The target is the VapC45 PIN like domain-containing protein from Sterolibacteriaceae.

Target sequence: MNNASSPDTFTLFVDRDAWSAKLDTALRAAGIPFIAHRDVFAHNTPDEEWLAEAGRRGWLVFTRDQNIRRRPDELKALRDAGVILFALTSGNLSAQETAELAVASWLKITRLAAKTTPPAIFSITRGGEIRRIER

Starting minibinder sequence: SKSQEYHDMIRDIINLMYNIIKNGGFSKKAEKVFKELAKQVESGEELPISKYKEIKKKVKKLKSDLNEIVLIALYKALISLLNELIAQ

The two are predicted to dock like this:
Amino acid sequence: MNNASSPDTFTLFVDRDAWSAKLDTALRAAGIPFIAHRDVFAHNTPDEEWLAEAGRRGWLVFTRDQNIRRRPDELKALRDAGVILFALTSGNLSAQETAELAVASWLKITRLAAKTTPPAIFSITRGGEIRRIER
Amino acid sequence: SKSQEYHDMIRDIINLMYNIIKNGGFSKKAEKVFKELAKQVESGEELPISKYKEIKKKVKKLKSDLNEIVLIALYKALISLLNELIAQ
Repeated sequence: MNNASSPDTFTLFVDRDAWSAKLDTALRAAGIPFIAHRDVFAHNTPDEEWLAEAGRRGWLVFTRDQNIRRRPDELKALRDAGVILFALTSGNLSAQETAELAVASWLKITRLAAKTTPPAIFSITRGGEIRRIER
Repeated sequence: SKSQEYHDMIRDIINLMYNIIKNGGFSKKAEKVFKELAKQVESGEELPISKYKEIKKKVKKLKSDLNEIVLIALYKALISLLNELIAQ
């Protein structure tokens, strides 16, 4: 009896605040599929527009902006778009630390995403712990 | 189960590290060890705790051979998962 395994491919969407050359290089070296905001959207694209596209595409948003849930307009846009978002809790991470954390967290990110109904916001600590943020 | 989930992630990280090390040619020593580790976790069934402790020791001996950012990150993730599984 042959059970078809589901292809478990997610794409990480890296917002402008999270992106660096070190992160880009590390994601490519790890074979992690990703799209950077800077490569597909103008820098002044309204949040609601690119969030809506990320939701339509099923992209997993990766951001340094731990305060997104405290901005009602952006939170509403995230919820309306049906986005799953992962936010770093520390504002002091270097580019190298951010790159290491993203790569180290990727498998946990994909497994959480696979069992999560959008929308959802998760936090990622400096130590790599991932928690769903309740509203 | 939670220990099965940890095993699955450990297997995935070991395979990923093996492929990166093999393709990059960073260390023949690391390549050989990770090839053997990949075989040990191949089945997808959980191993005895003593085997995970053995895997952890082998991986830690290679720390200085893992100089690239991507390999350092995967090393840290692998050790963390092994620690969690062993502590259960």

All structures and binding effects described here come from computation, not from experiment.

The first candidate makes two mutations in binder helix 4, V70P and S80K. V70 rests against target A29 and A30, while S80 has no lasting contact. The pair is predicted to be beneficial and becomes the reference, the design that further mutations build on and are compared with. P70 sits against target A26 and V103, and K80 forms a salt bridge with target E129, although binder A77 loses contact with target A104. The gain could come from the new charge pair, the reseated packing or both.

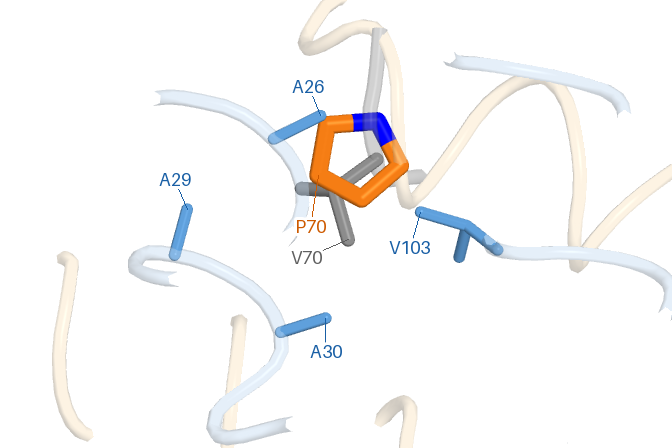
V70P with target A26, A29, A30 and V103; close-ups show the old side chain in gray, the new one in orange and target residues in blue. Only one of the repeated predictions is pictured each time, with dashes for its possible hydrogen bonds; the discussion ignores those that don't recur across predictions.

K80Y replaces the lysine that pairs with target E129 with an aromatic residue. This is expected to reduce affinity sharply. The model finds no reliable bound arrangement, perhaps because the charge pair is gone and a bulky ring is hard to fit in its place.

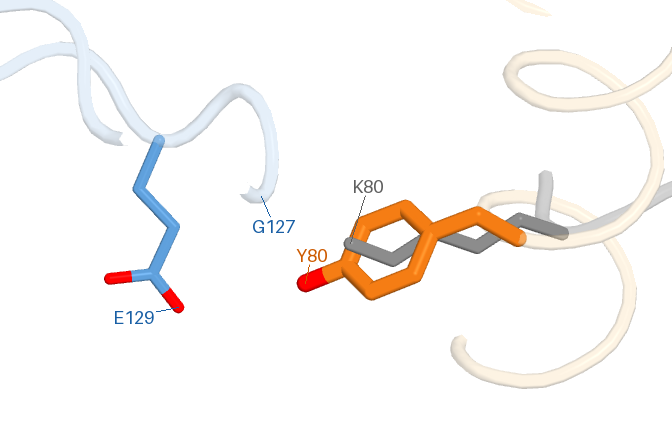
K80Y beside target G127 and E129.

K80I swaps the same salt-bridging lysine for a branched hydrophobic residue. The mutation is predicted to be deleterious, and K80 stays. I80 makes no consistent contact with the target, probably because a shorter, uncharged side chain has little to offer the carboxylate of E129.

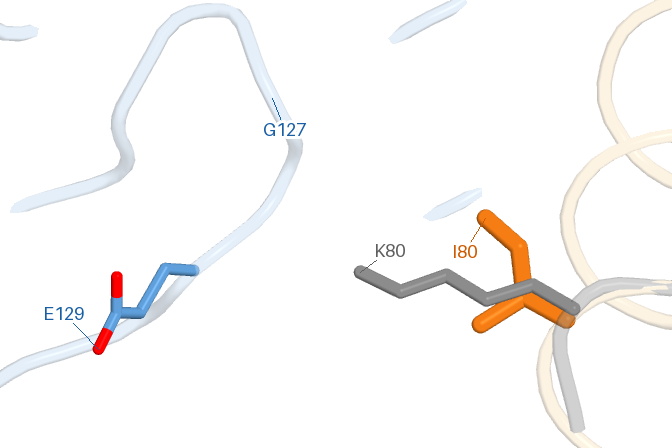
K80I beside target G127 and E129.

A77E puts an acid on helix 4, where the reference's alanine has no stable target contact. The predicted effect is strongly deleterious, so the alanine is retained. The candidate cannot be placed on the target with confidence, which leaves no contacts to explain the result.

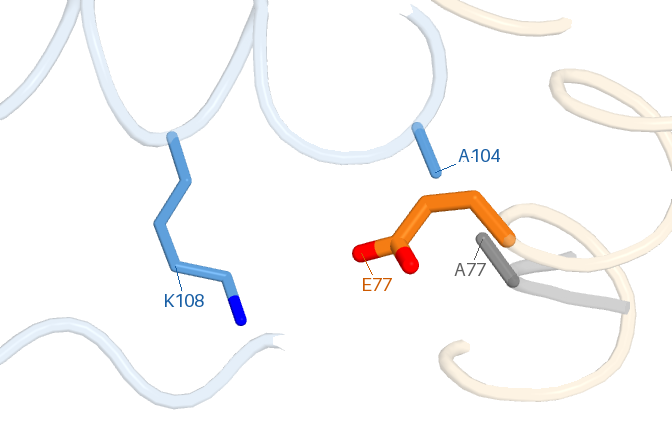
A77E with target A104 and K108.

On binder helix 1, I20Y enlarges an isoleucine that lies against target A30. A large drop in affinity is expected. No dependable binding geometry emerges; one plausible reading is that the small surface of A30 suits a compact aliphatic partner better than a long aromatic one with a polar tip.

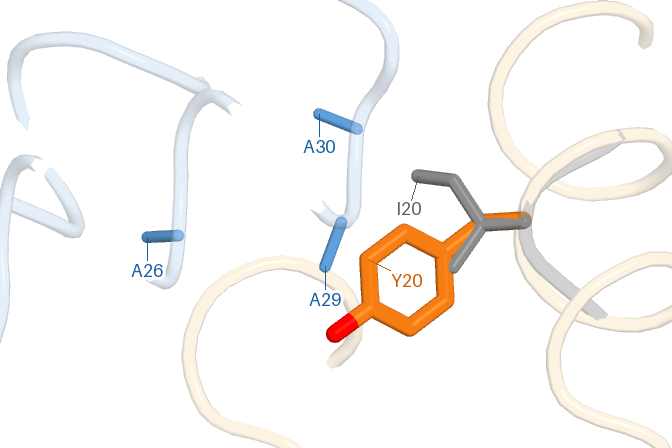
I20Y, overlaid on the reference's pose, with target A26, A29 and A30.

A73K lengthens a helix 4 alanine that touches target E100 and gives it a positive charge. It is predicted to be highly deleterious, and the modelled complex becomes uncertain. Lysine could in principle pair with the glutamate, but position 73 probably lies too close to the target helix to hold a long side chain.

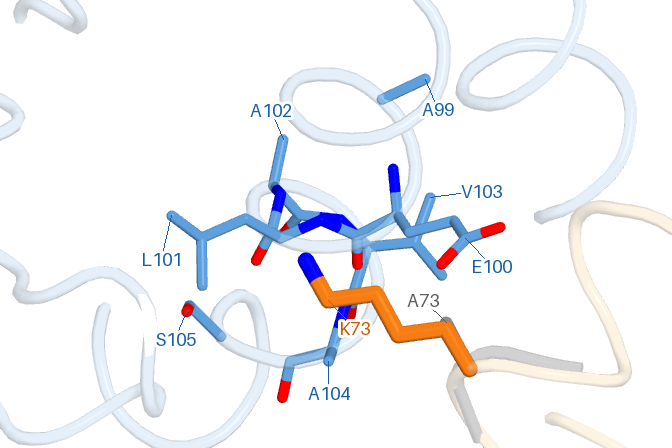
A73K, overlaid on the reference's pose, with target A99, E100, L101, A102, V103, A104 and S105.

I20E turns the isoleucine against target A30 into an acid. This candidate is expected to reduce affinity greatly and has no well-defined bound position. Glutamate likely gives up a hydrophobic contact and pays to shed water next to an alanine that cannot balance its charge.

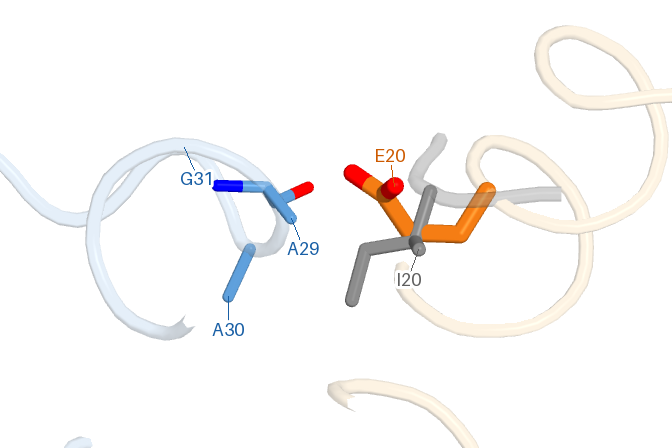
I20E near target A29, A30 and G31.

P70W and K80R come together on helix 4, where P70 contacts target A26 and V103 and K80 pairs with target E129. The combination is predicted to be strongly deleterious, with no trustworthy placement of the binder. Arginine keeps the positive charge, so crowding by tryptophan is the more natural suspect, but neither mutation is tested alone.

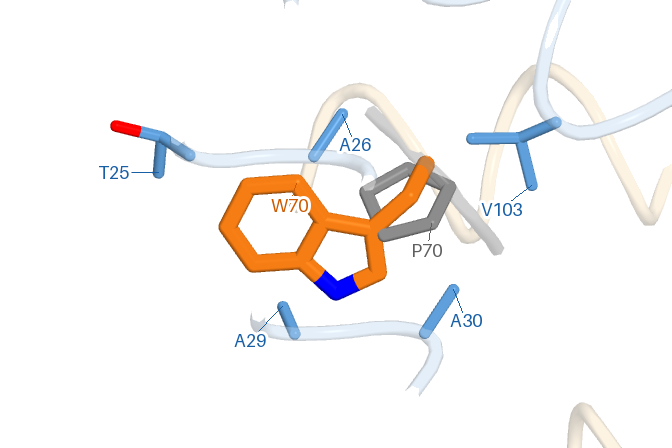
P70W among target T25, A26, A29, A30 and V103.

I69V trims one carbon from a helix 4 isoleucine that lies against target Q96, A99 and E100. Small as the mutation is, it is expected to reduce affinity severely. The binding mode is no longer clear, which suggests that the full reach of isoleucine is needed to fill the space along this target helix.

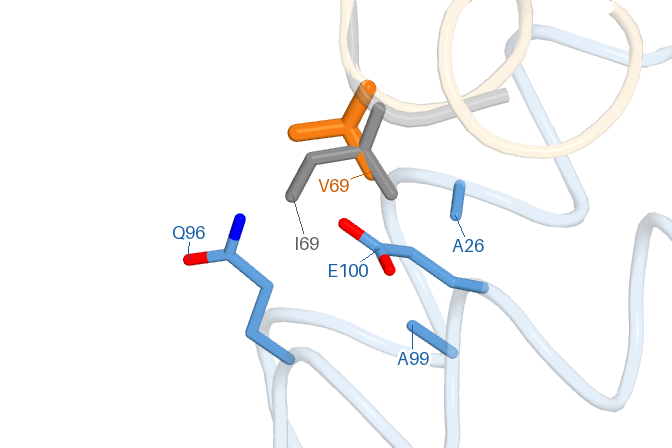
I69V with target A26, Q96, A99 and E100.

The next candidate combines M9Y on helix 1 with K80H on helix 4. M9 lies along target K108 and R111, and K80 holds the salt bridge to target E129. Together the mutations are predicted to be roughly neutral, and the reference is unchanged. Y9 keeps both of methionine's partners and adds target L107, while binder I13 loses L107 and H80 has no persistent contact. Broader packing by tyrosine may offset the lost salt bridge, though the two effects cannot be separated.

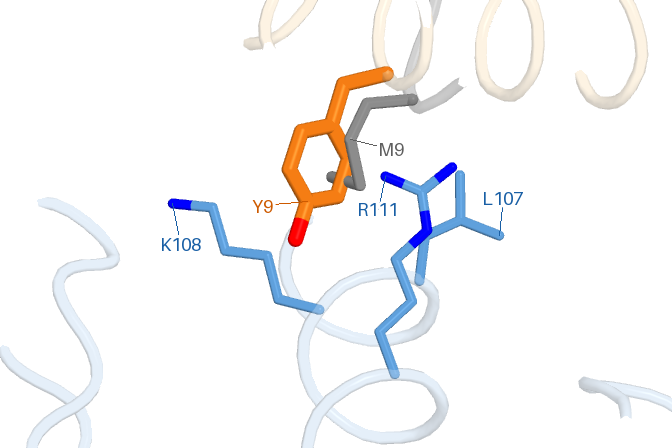
M9Y with target L107, K108 and R111.

M9I exchanges the methionine against target K108 and R111 for a residue of similar size that branches near the backbone. Affinity is expected to fall. There is no reliable complex to inspect, but isoleucine may lack the reach that lets methionine or tyrosine lie along the aliphatic stems of these basic residues.

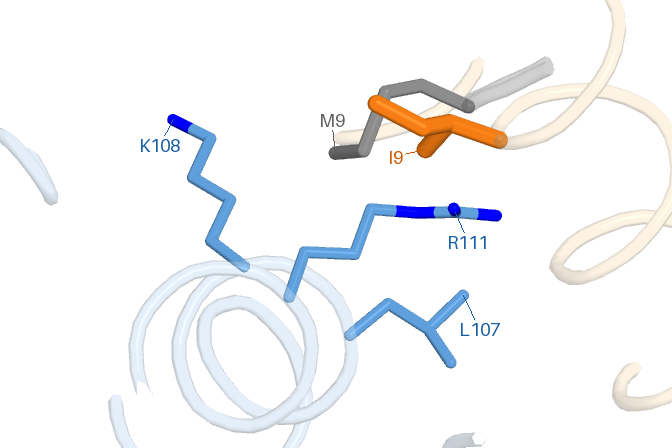
M9I with target L107, K108 and R111.

I20R places a long, basic side chain where isoleucine meets target A30. It is predicted to be deleterious. R20 contacts target A29 instead, binder P70 trades target V103 for A30, and binder L16 and A77 pick up target L107 and A104, respectively. These additions apparently do not make up for the original packing. Taken with the tyrosine and glutamate variants, the result points to a preference for a compact hydrophobic residue at position 20.

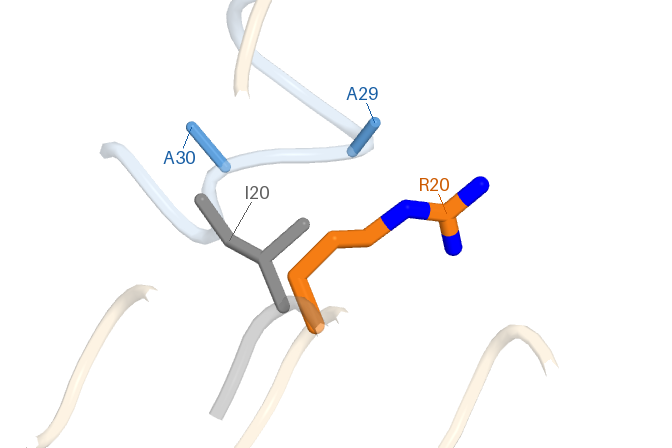
I20R next to target A29 and A30.

D8W puts a large aromatic residue on helix 1 in place of an aspartate that only grazes target R111. The mutation is expected to reduce affinity, and the binder's placement becomes doubtful. Even with little direct contact, an acid near R111 may provide an attraction that tryptophan cannot, or the ring may simply be too large.

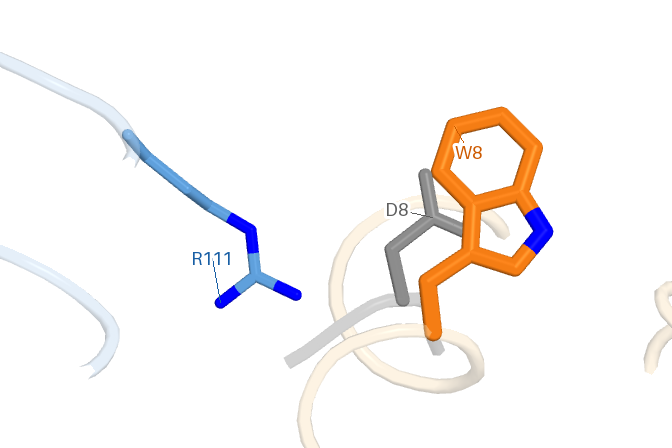
D8W beside target R111.

I13T makes a helix 1 residue that rests on target L107 smaller and more polar. This is predicted to be strongly beneficial, and the candidate becomes the reference. T13 only brushes L107, while binder M9 now reaches it. A likely explanation is that the smaller residue lets methionine settle against the leucine. The M9Y and K80H candidate shows a similar exchange, so positions 9 and 13 may compete for the same surface.

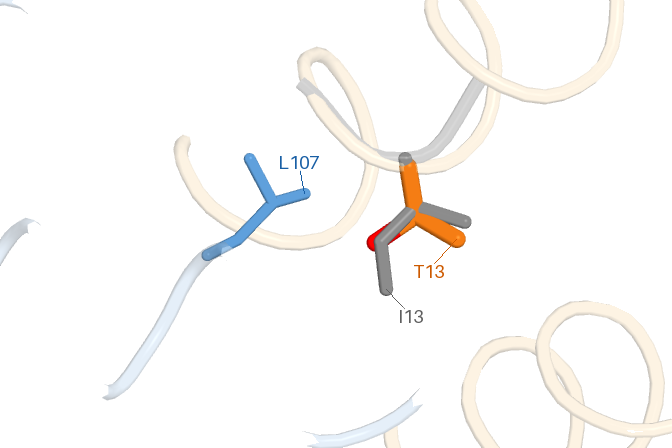
I13T beside target L107.

A77E is now made in the reference carrying T13, where A77 lightly touches target A104. Here it is expected to enhance affinity, and it is carried forward. E77 forms a salt bridge with target K108, the probable source of the gain. The same mutation is predicted to be strongly deleterious alongside I13, so its effect depends on position 13. Repacking around target L107 may allow the glutamate to meet neighboring K108, although the contacts do not establish this.

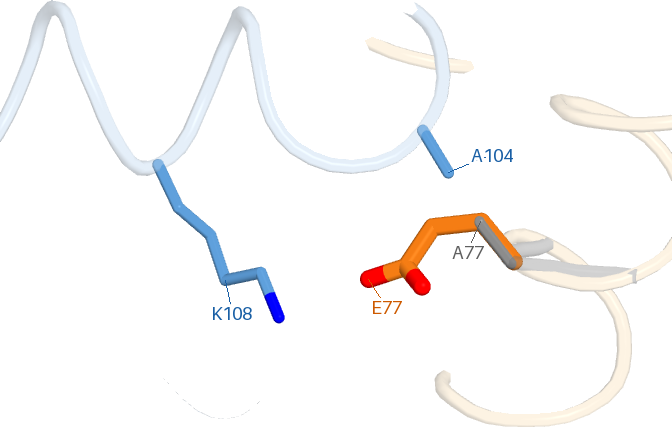
A77E in the T13 background, with target A104 and K108.

A73L adds hydrophobic bulk to the helix 4 alanine that now sits against target E100 and V103. The predicted outcome is highly deleterious, and the reference stands. L73 contacts target A104 instead, and the binder shifts. Binder L16 meets target A30, and binder N23 touches target A29 and hydrogen-bonds to its backbone. Binder R11 moves away from the like-charged target R111, but M9 loses target L107 and K108. As with lysine, the likely problem is size: a larger residue at position 73 seems to push the binder out of its seat.

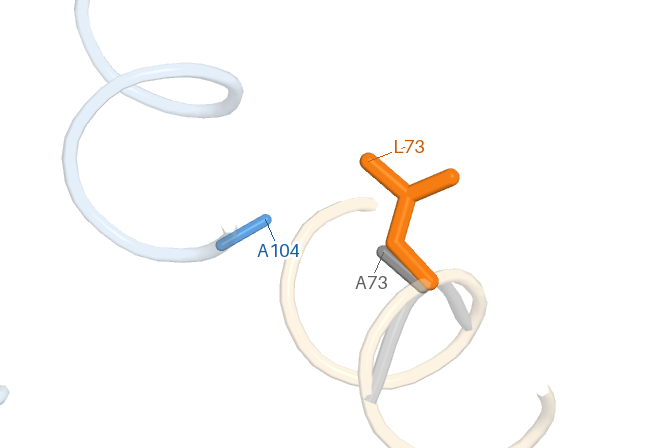
A73L with target A104, with the old binder overlaid on the new pose.

The best design overall carries I13T, V70P, A77E and S80K, which together are expected to enhance affinity greatly over the start.

Its sequence: SKSQEYHDMIRDTINLMYNIIKNGGFSKKAEKVFKELAKQVESGEELPISKYKEIKKKVKKLKSDLNEIPLIALYKELIKLLNELIAQ

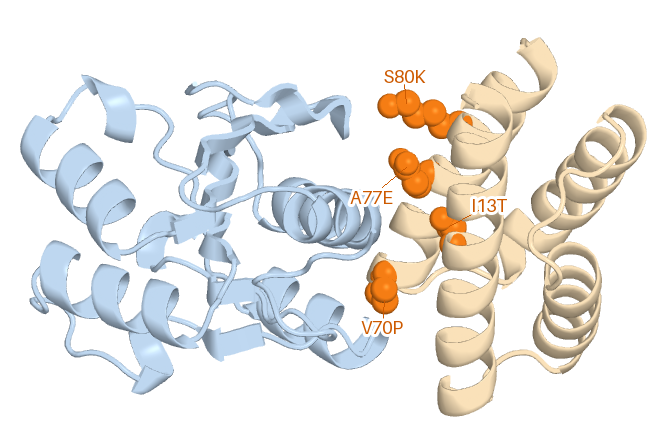
The whole final complex, with the target in pale blue, the binder in pale orange and side chains that differ from the start as orange spheres.

The predictions favor a binder whose helices 1 and 4 present closely fitted nonpolar side chains to the target's helices. On helix 4, this means isoleucine at 69 against target A26 and Q96, a compact residue such as proline at 70 against A26 and V103, and alanine at 73 against E100 and V103. On helix 1, it means isoleucine at 20 for target A30 and a long side chain such as methionine at 9 across L107, K108 and R111, with a small threonine at 13 apparently leaving it room. Binder L16 and L74 add contacts with target L107 and V103, respectively, though neither is varied.

Around this packing, the predictions favor complementary charges: lysine at 80 for target E129 and the backbone of G127, and glutamate at 77 for target K108, provided T13 is present. Binder D8 is best left as aspartate beside target R111, with which it shares a backbone hydrogen bond. The untested binder residues D12 and K76 form salt bridges with target R111 and E100. The predictions argue against larger residues at 73, charged or aromatic residues at 20, a shorter side chain at 69, isoleucine at 9, tryptophan at 8 and hydrophobic residues at 80, and probably against bulk at 70.